# Minibinder mutations at the interface with a PrtN family protein

The target was a pyocin activator PrtN family protein from Paraburkholderia.

Target sequence: MQTLLILMAQFGPRVAIPAEEVRRAYFPHLDWGLFLSRIQQGTIRLPIVRADKSRGTSRFISMADLALYLDTQMETGRNDYQQMLTAAEKRDARKPTLSNHTLPGLTP

Starting minibinder: SPMSPVEEAARAEHIAQIESIRKRSGKSISELKKLSVAELMALAKKHGLDMGDAEEVEEIMEIIRQ

This is the structural model for those sequences.
């Protein structure tokens, strides 16, 4: 399933989305000022554009760039989760004594 | 006469920026009105906010002083 298609269902079929709509949907924990600052600093790797830099125009985010951003974040999350599982498996393998002494369902 | 949707969106972004500055700095609108463009940019930078360029900050100051 392609993320871009899902985003078009969510936001309507648009090439670009008002940046505030993206903030409300995916970054509701950040106010506008902090959201914009994190994009400009590169902490949120999501390009933001204005239609005319020489005028006070509102900011937009490309639908395609949002799709790429979300896919990247989900892939990173899957990789981090796999690394956590691998570390847990290595810790268990280092324990030579396997205990089956705990009975399932012993307490409510 | 009502503003166009583009003009409304741009103003709404500036109002949201002002609200972010107020909340993070703890300053009132009255206190913000007294600042120069350079002072507002410095205050925003102190609190981790990107205000854009001086031209945009001037537009924001115009709204603050209304």
């Amino acid at each position: 399933m392609q993320t871009l298609l899902i985003l078009m269902a969510q936001f309507g079929p648009r090439v670009a989305i008002p940046a505030e709509e993206v903030r409300r949907a995916y970054f509701p924990h950040l106010d506008w000022g902090l959201f914009l600052s994190r994009i400009q600093q590169g902490t949120i790797r999501l390009p933001i554009v204005r239609a005319d830099k020489s005028r006070g125009t509102s900011r937009f985010i490309s639908m395609a760039d949002l799709a790429l951003y979300l896919d990247t974040q989900m892939e990173t999350g899957r990789n981090d989760y796999q690394q956590m599982l691998t570390a847990a498996e290595k810790r268990d393998a280092r324990k030579p004594t396997l205990s089956n002494h705990t009975l399932p369902g012993l307490t409510p | 006469s009502p503003m166009s949707p583009v003009e409304e969106a741009a103003r709404a972004e500036h109002i949201a920026q002002i609200e972010s500055i107020r909340k993070r700095s703890g300053k009132s609108i009255s206190e913000l009105k007294k600042l120069s463009v350079a002072e507002l940019m410095a205050l925003a930078k102190k609190h981790g906010l990107d205000m854009g360029d001086a031209e945009e900050v001037e537009e924001i100051m115009e709204i603050i002083r209304q």

All structures and effects described here were predicted by computation, and none was measured experimentally.

## Helix 1, the loop and helix 4

Step 1 made the binder mutations A9R+L49E. A9, in helix 1, had grazed target S58, while L49, in the loop, had rested against target G33. The pair was expected to hurt greatly, and the starting design remained the current lead. No reliable binding pose emerged, so neither new charge could be singled out.

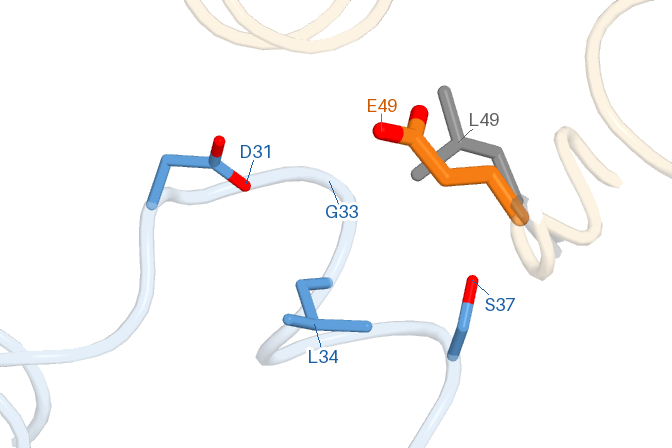
L49E is shown near target D31, G33, L34 and S37, with the old side chain gray, the new one orange and target residues blue. In every panel, a dashed line is a polar contact in that particular model; the discussion ignores those that don't recur across predictions.

Step 2 introduced E13Q+E59N. E13, in helix 1, had packed against target W32, S58 and R59, forming a salt bridge with R59 and a hydrogen bond to its backbone. Binder E59, in helix 4, had only brushed target G56. These mutations were expected to hurt badly, and the binder could not be placed with confidence. Glutamine resembles glutamate in shape but lacks its charge, making loss of the salt bridge a plausible cause.

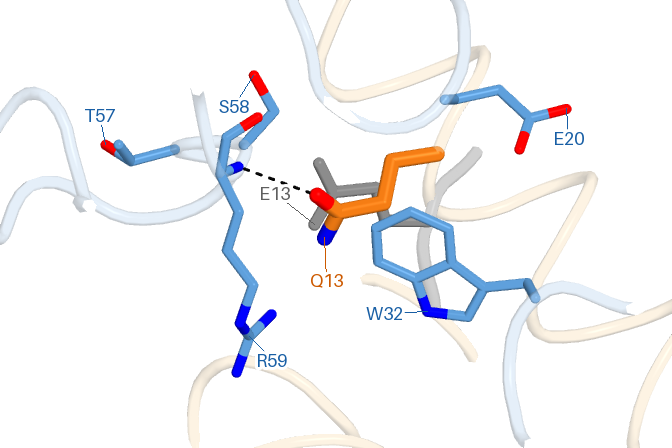
E13Q is shown with target E20, W32, T57, S58 and R59.

Step 3 altered the loop with L49N+D50N. L49 had lain against target G33, and D50 had contacted target S37 and Q40, with a backbone hydrogen bond to S37. Little difference was expected, and the current lead was kept. In a shifted pose, N49 only skimmed target G33, and N50 target L36, Q40 and R59. Binder A9, A16 and S20 gained packing against target P18, E20 and D31, respectively, perhaps offsetting the looser loop.

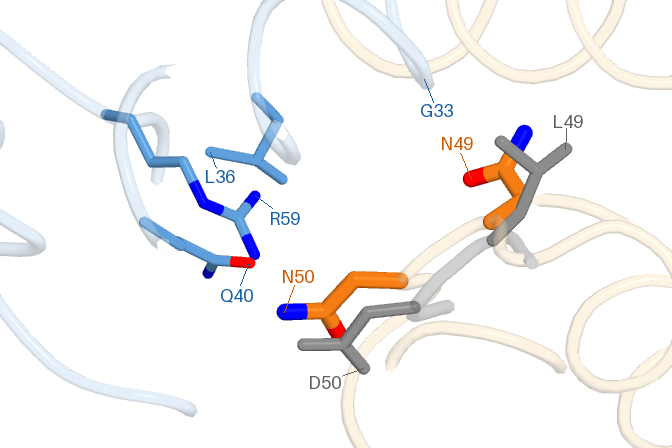
D50N and L49N are shown with target G33, L36, Q40 and R59, the old binder overlaid on the new pose.

In step 4, E13L+E59Q replaced the glutamate paired with target R59 and the one at the edge of target G56. The combination was expected to hurt severely and gave no dependable pose. Leucine can supply neither a salt bridge nor a side-chain hydrogen bond, which probably mattered at position 13, although E59Q may have contributed.

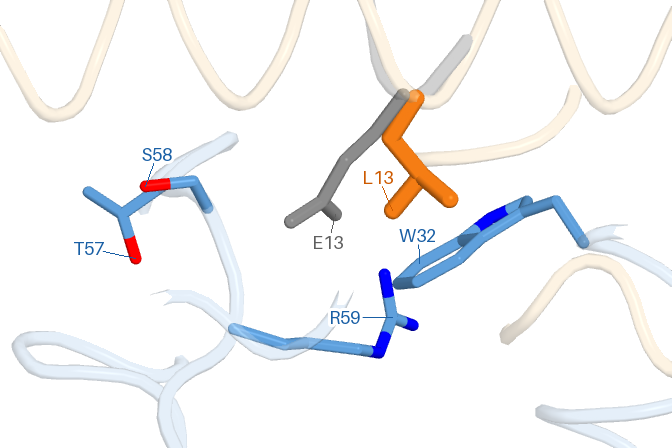
E13L is shown with target W32, T57, S58 and R59, the variant overlaid on the earlier pose.

Step 5 combined A10V+L49D, at a helix 1 alanine touching target T57 and the loop leucine touching target G33. This was expected neither to help nor to hurt. V10 reached target S58 as well as T57, and D49 hydrogen-bonded to target W32. The pose shifted, giving the same helix 1 gains as in step 3, but binder D50 lost its hold on target S37 and binder E56 its salt bridge to target R59. Gains and losses apparently balanced.

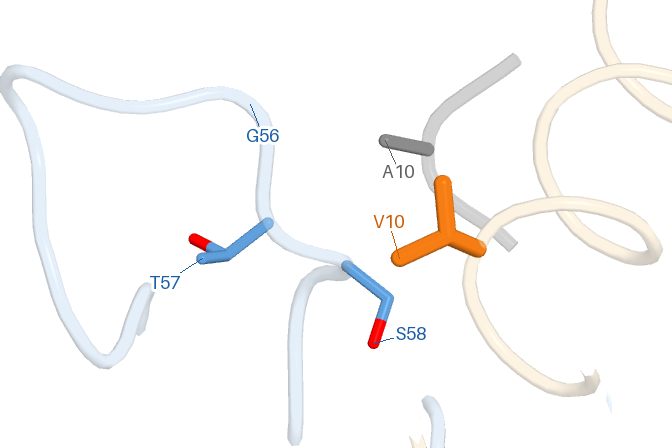
A10V is shown with target G56, T57 and S58.

## Helix 1 beside target T57 and R59

Step 6 tested A10Y+E13D, changing the alanine against target T57 and the glutamate bound to target R59. Both together were expected to hurt heavily, and no credible pose was found. Aspartate keeps the negative charge but may have been too short to use it, or the bulky tyrosine may have crowded the target.

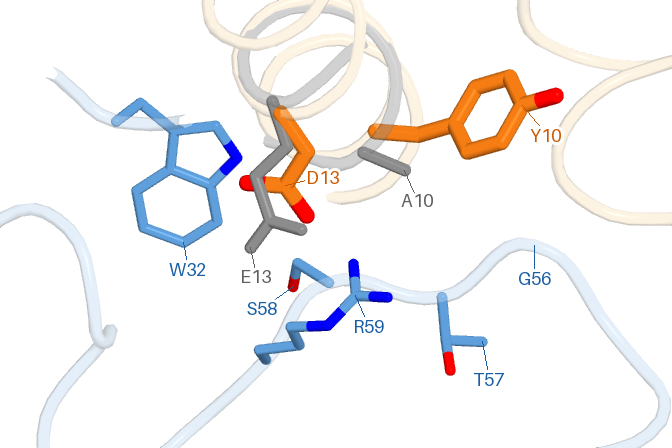
E13D and A10Y are shown with target W32 and G56 to R59, the variant overlaid on the earlier pose.

Step 7 applied A10V+E13Q to the same neighbors of target T57 and R59. It was expected to hurt greatly, leaving the pose unresolved and the starting design still the current lead. Since V10 had been tolerated alongside L49D, E13Q was the likelier cause.

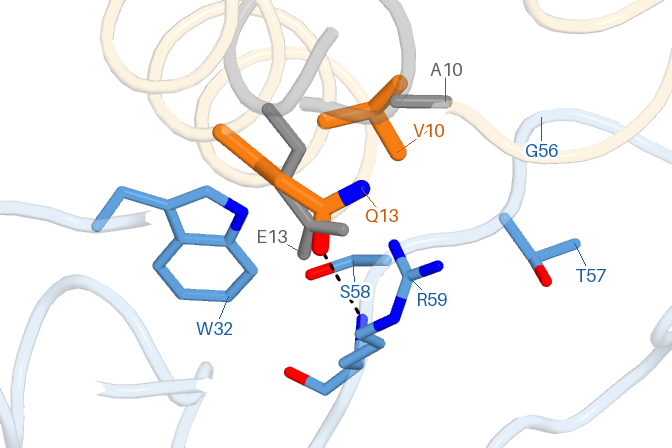
E13Q and A10V are shown with target W32 and G56 to R59.

## Around target D31 to S37

Step 8 made R24H+G52L. R24, in helix 1, had packed against target L34, whereas G52, in the loop, had no consistent target contact. The pair was expected to help and became the current lead. H24 kept the L34 contact and added a hydrogen bond to target D31, while L52 still made no lasting contact. Salt bridges also appeared from binder K23 to target D31 and from binder E59 to target R55. The compact histidine may have suited the space by D31, though an indirect effect of L52 could not be excluded.

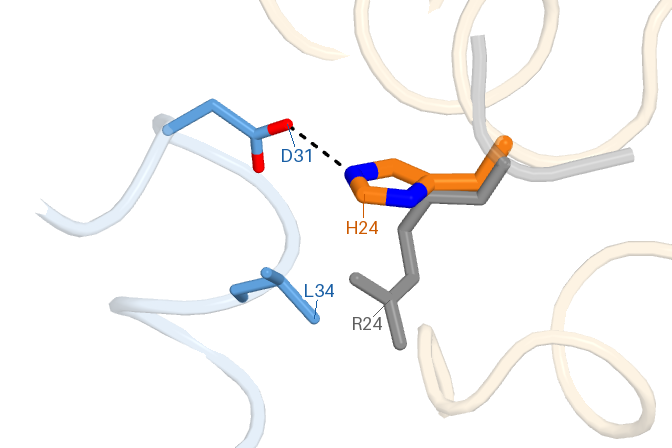
R24H is shown with target D31 and L34.

Step 9 added D50G+E56Q. In the current lead, the backbone of D50 had hydrogen-bonded to target S37, and E56, in helix 4, had formed a salt bridge with target R59. These mutations were also expected to help, and both were carried forward. G50 lightly touched target G33, L36, S37 and Q40, while Q56 packed against target R50 and hydrogen-bonded to R59. Binder D53 gained a salt bridge to target R50, and binder A9 and S20 packed against target P18 and D31, although binder E59 lost its bridge to target R55. Glycine's small size and flexibility may have let the loop settle more favorably.

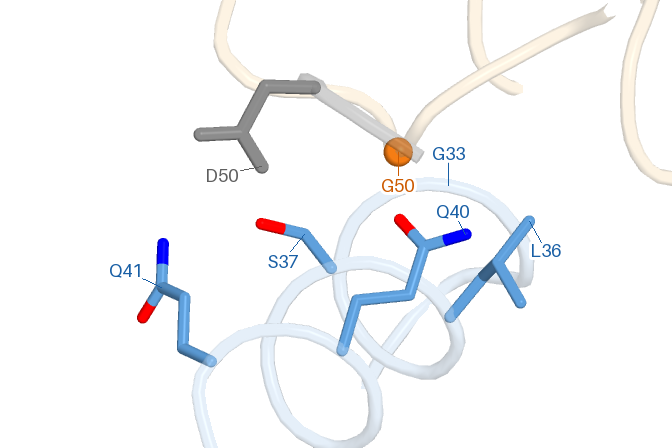
D50G is shown with target G33, L36, S37, Q40 and Q41.

Step 10 was the single mutation Q17M, at a helix 1 glutamine that had packed against and hydrogen-bonded to target W32. Methionine was expected to help, and this variant took over as the current lead. M17 gave up the hydrogen bond but packed against both target W32 and G33. A flexible, nonpolar side chain probably covered the tryptophan surface better than an amide did.

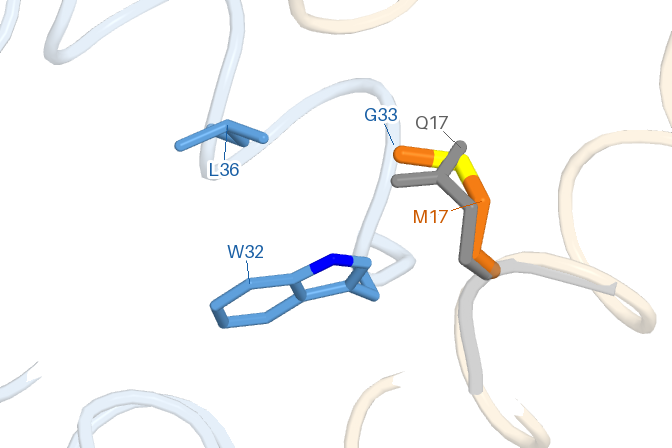
Q17M is shown with target W32, G33 and L36.

## Around target R50 to R59

Step 11 introduced E13L+D53E. E13 had retained its contacts with target W32, S58 and R59, and D53, in the loop, had been salt-bridged to target R50. The variant was expected to hurt severely and was dropped, with no trustworthy pose. Because D53E conserved charge, suspicion fell mainly on the loss of E13.

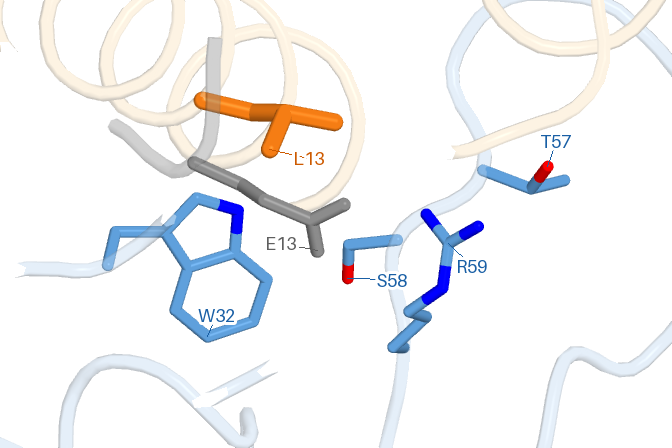
E13L is shown with target W32, T57, S58 and R59, the variant overlaid on the earlier pose.

Step 12 paired A10S+Q56E, the latter a reversion. A10 had packed against target G56 and T57, and Q56 had contacted target R50 and R59. No appreciable effect was expected, so the current lead stood. S10 only brushed target G56 to S58, E56 restored the salt bridge to target R59, and binder M51 lost its backbone hydrogen bond to that arginine. Position 56 thus seemed to accept either acid or amide, hinting that D50G had mattered more in step 9.

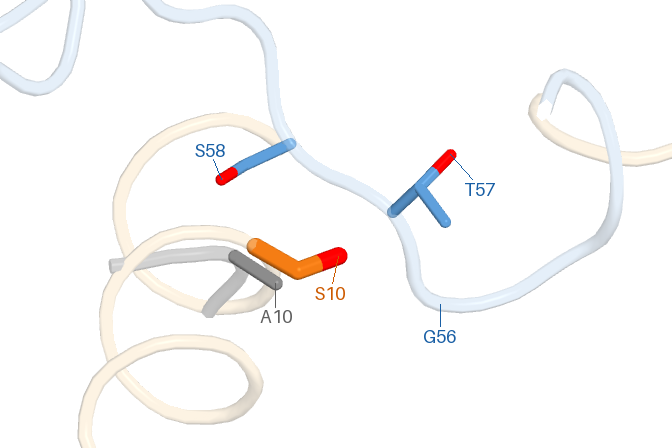
A10S is shown with target G56, T57 and S58.

## The loop and the flanking helices

Step 13 tested L49K+E59P. L49 had by then packed against target G33 and L34, while E59 had packed against target R55 and hydrogen-bonded to the backbone of target G56. The pair was expected to hurt and was not kept. K49 merely grazed target Q40, and P59 made no stable contact. Helix 1 gained packing against target E20, D31 and W32 but lost some against G33, G56 and S58. Both the loss of leucine's nonpolar packing and proline's tendency to disrupt helices could have contributed.

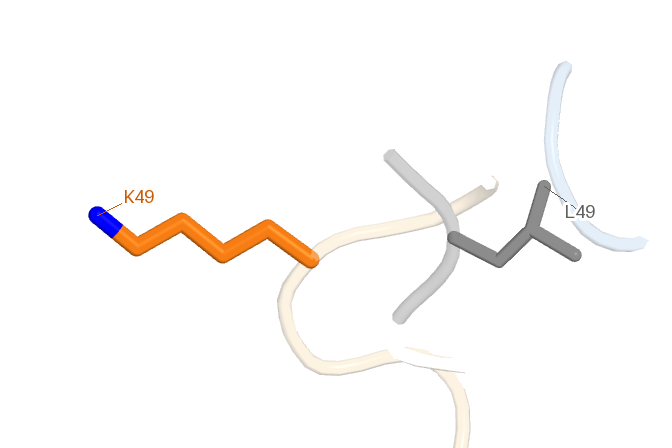
L49K is shown with the old binder overlaid on the new pose, and no target residue is near enough to be drawn.

In step 14, E59L+E62Y removed helix 4 glutamates, E59 from beside target R55 and G56, and E62 from a salt bridge with R55. This too was expected to hurt, leaving the current lead unchanged. L59 packed against target G56, but Y62 found no persistent partner. Binder E13 also lost contact with target S58, and binder Q56 with target R50. Leaving target R55 without an acidic partner was a likely cost.

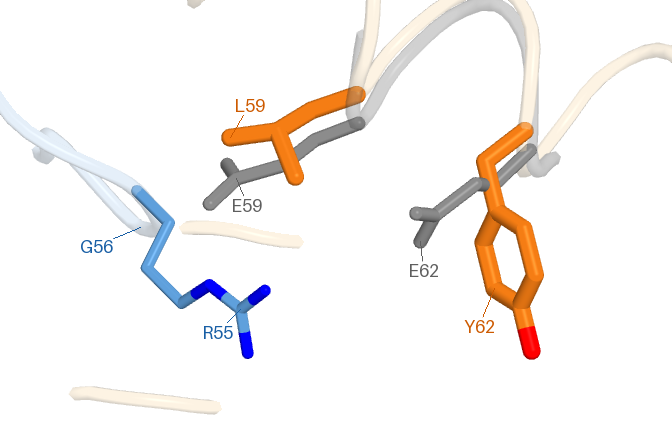
E59L and E62Y are shown with target R55 and G56.

Step 15 made A10Q+G50L. A10 had sat against target G56 and T57, and in the current lead G50 had formed a backbone-to-backbone hydrogen bond with target G33. The larger residues were expected to hurt greatly and were rejected. Q10 packed against target S58 and L50 against target L36, and binder K23 gained packing against target D31. However, binder M17 lost target G33, L49 lost target L34, and M51 lost its backbone hydrogen bond to target Q40. The added bulk may have pushed the loop out of position.

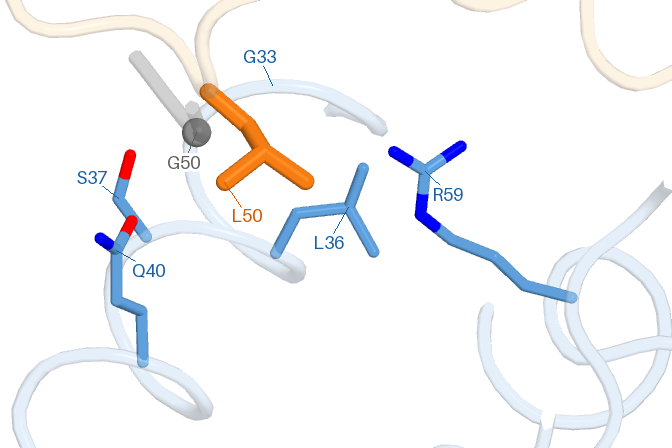
G50L is shown with target G33, L36, S37, Q40 and R59.

Step 16 introduced V6K+L49R. V6, in helix 1, had made only marginal contact with target G56, and L49 had packed against target G33 and L34. The mutations were expected to hurt badly, and no convincing pose remained. Added positive charge may have suited this arginine-rich surface poorly, but the two effects could not be separated.

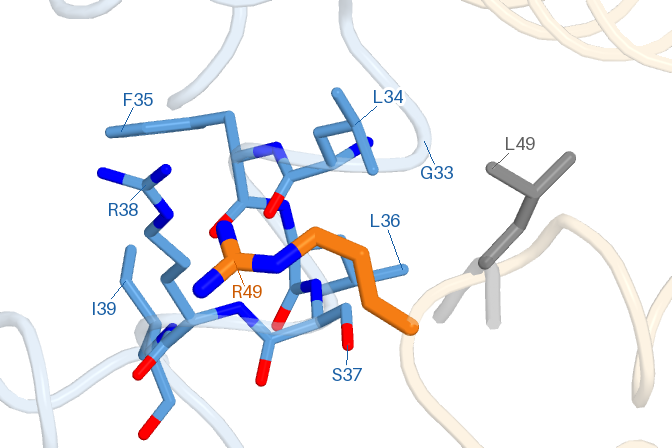
L49R is shown with target G33 to I39, the variant overlaid on the earlier pose.

## The final design and the target's preferences

The best design came from step 10 and carried Q17M+R24H+D50G+G52L+E56Q. Its interface was modelled with confidence, and it was predicted to bind far better than the starting design.

Final minibinder: SPMSPVEEAARAEHIAMIESIRKHSGKSISELKKLSVAELMALAKKHGLGMLDAEQVEEIMEIIRQ

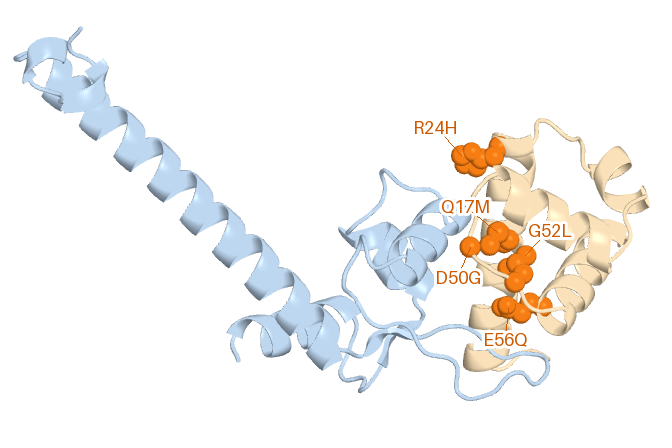
The whole final complex is shown with the target pale blue, the binder pale orange and side chains that differ from the start as orange spheres.

The predictions favored glutamate at binder position 13, facing target W32 and R59. Every variant that replaced it lost a reliable pose, although each carried a second mutation. Farther along helix 1, they favored nonpolar methionine at 17 against target W32, the only isolated gain, and hydrogen-bonding S20 and H24 with positively charged K23 around target D31. Position 10 appeared to suit small residues such as alanine, serine or valine.

In the loop, the favored arrangement was leucine at 49 against target G33 and L34, and glycine at 50, with the loop backbone hydrogen-bonding to target G33, S37, Q40 and R59. Asparagine and aspartate at 49 were tolerated only with a shifted pose. The target's arginines were well matched by acidic or polar partners: binder D53 for R50, glutamine or glutamate at 56 for R59, and E59 and E62 for R55. On the evidence of paired mutations, the predictions argued against replacing E13, placing bulky residues at 10 or 50, putting long charged residues at 49, and removing the acids beside target R55.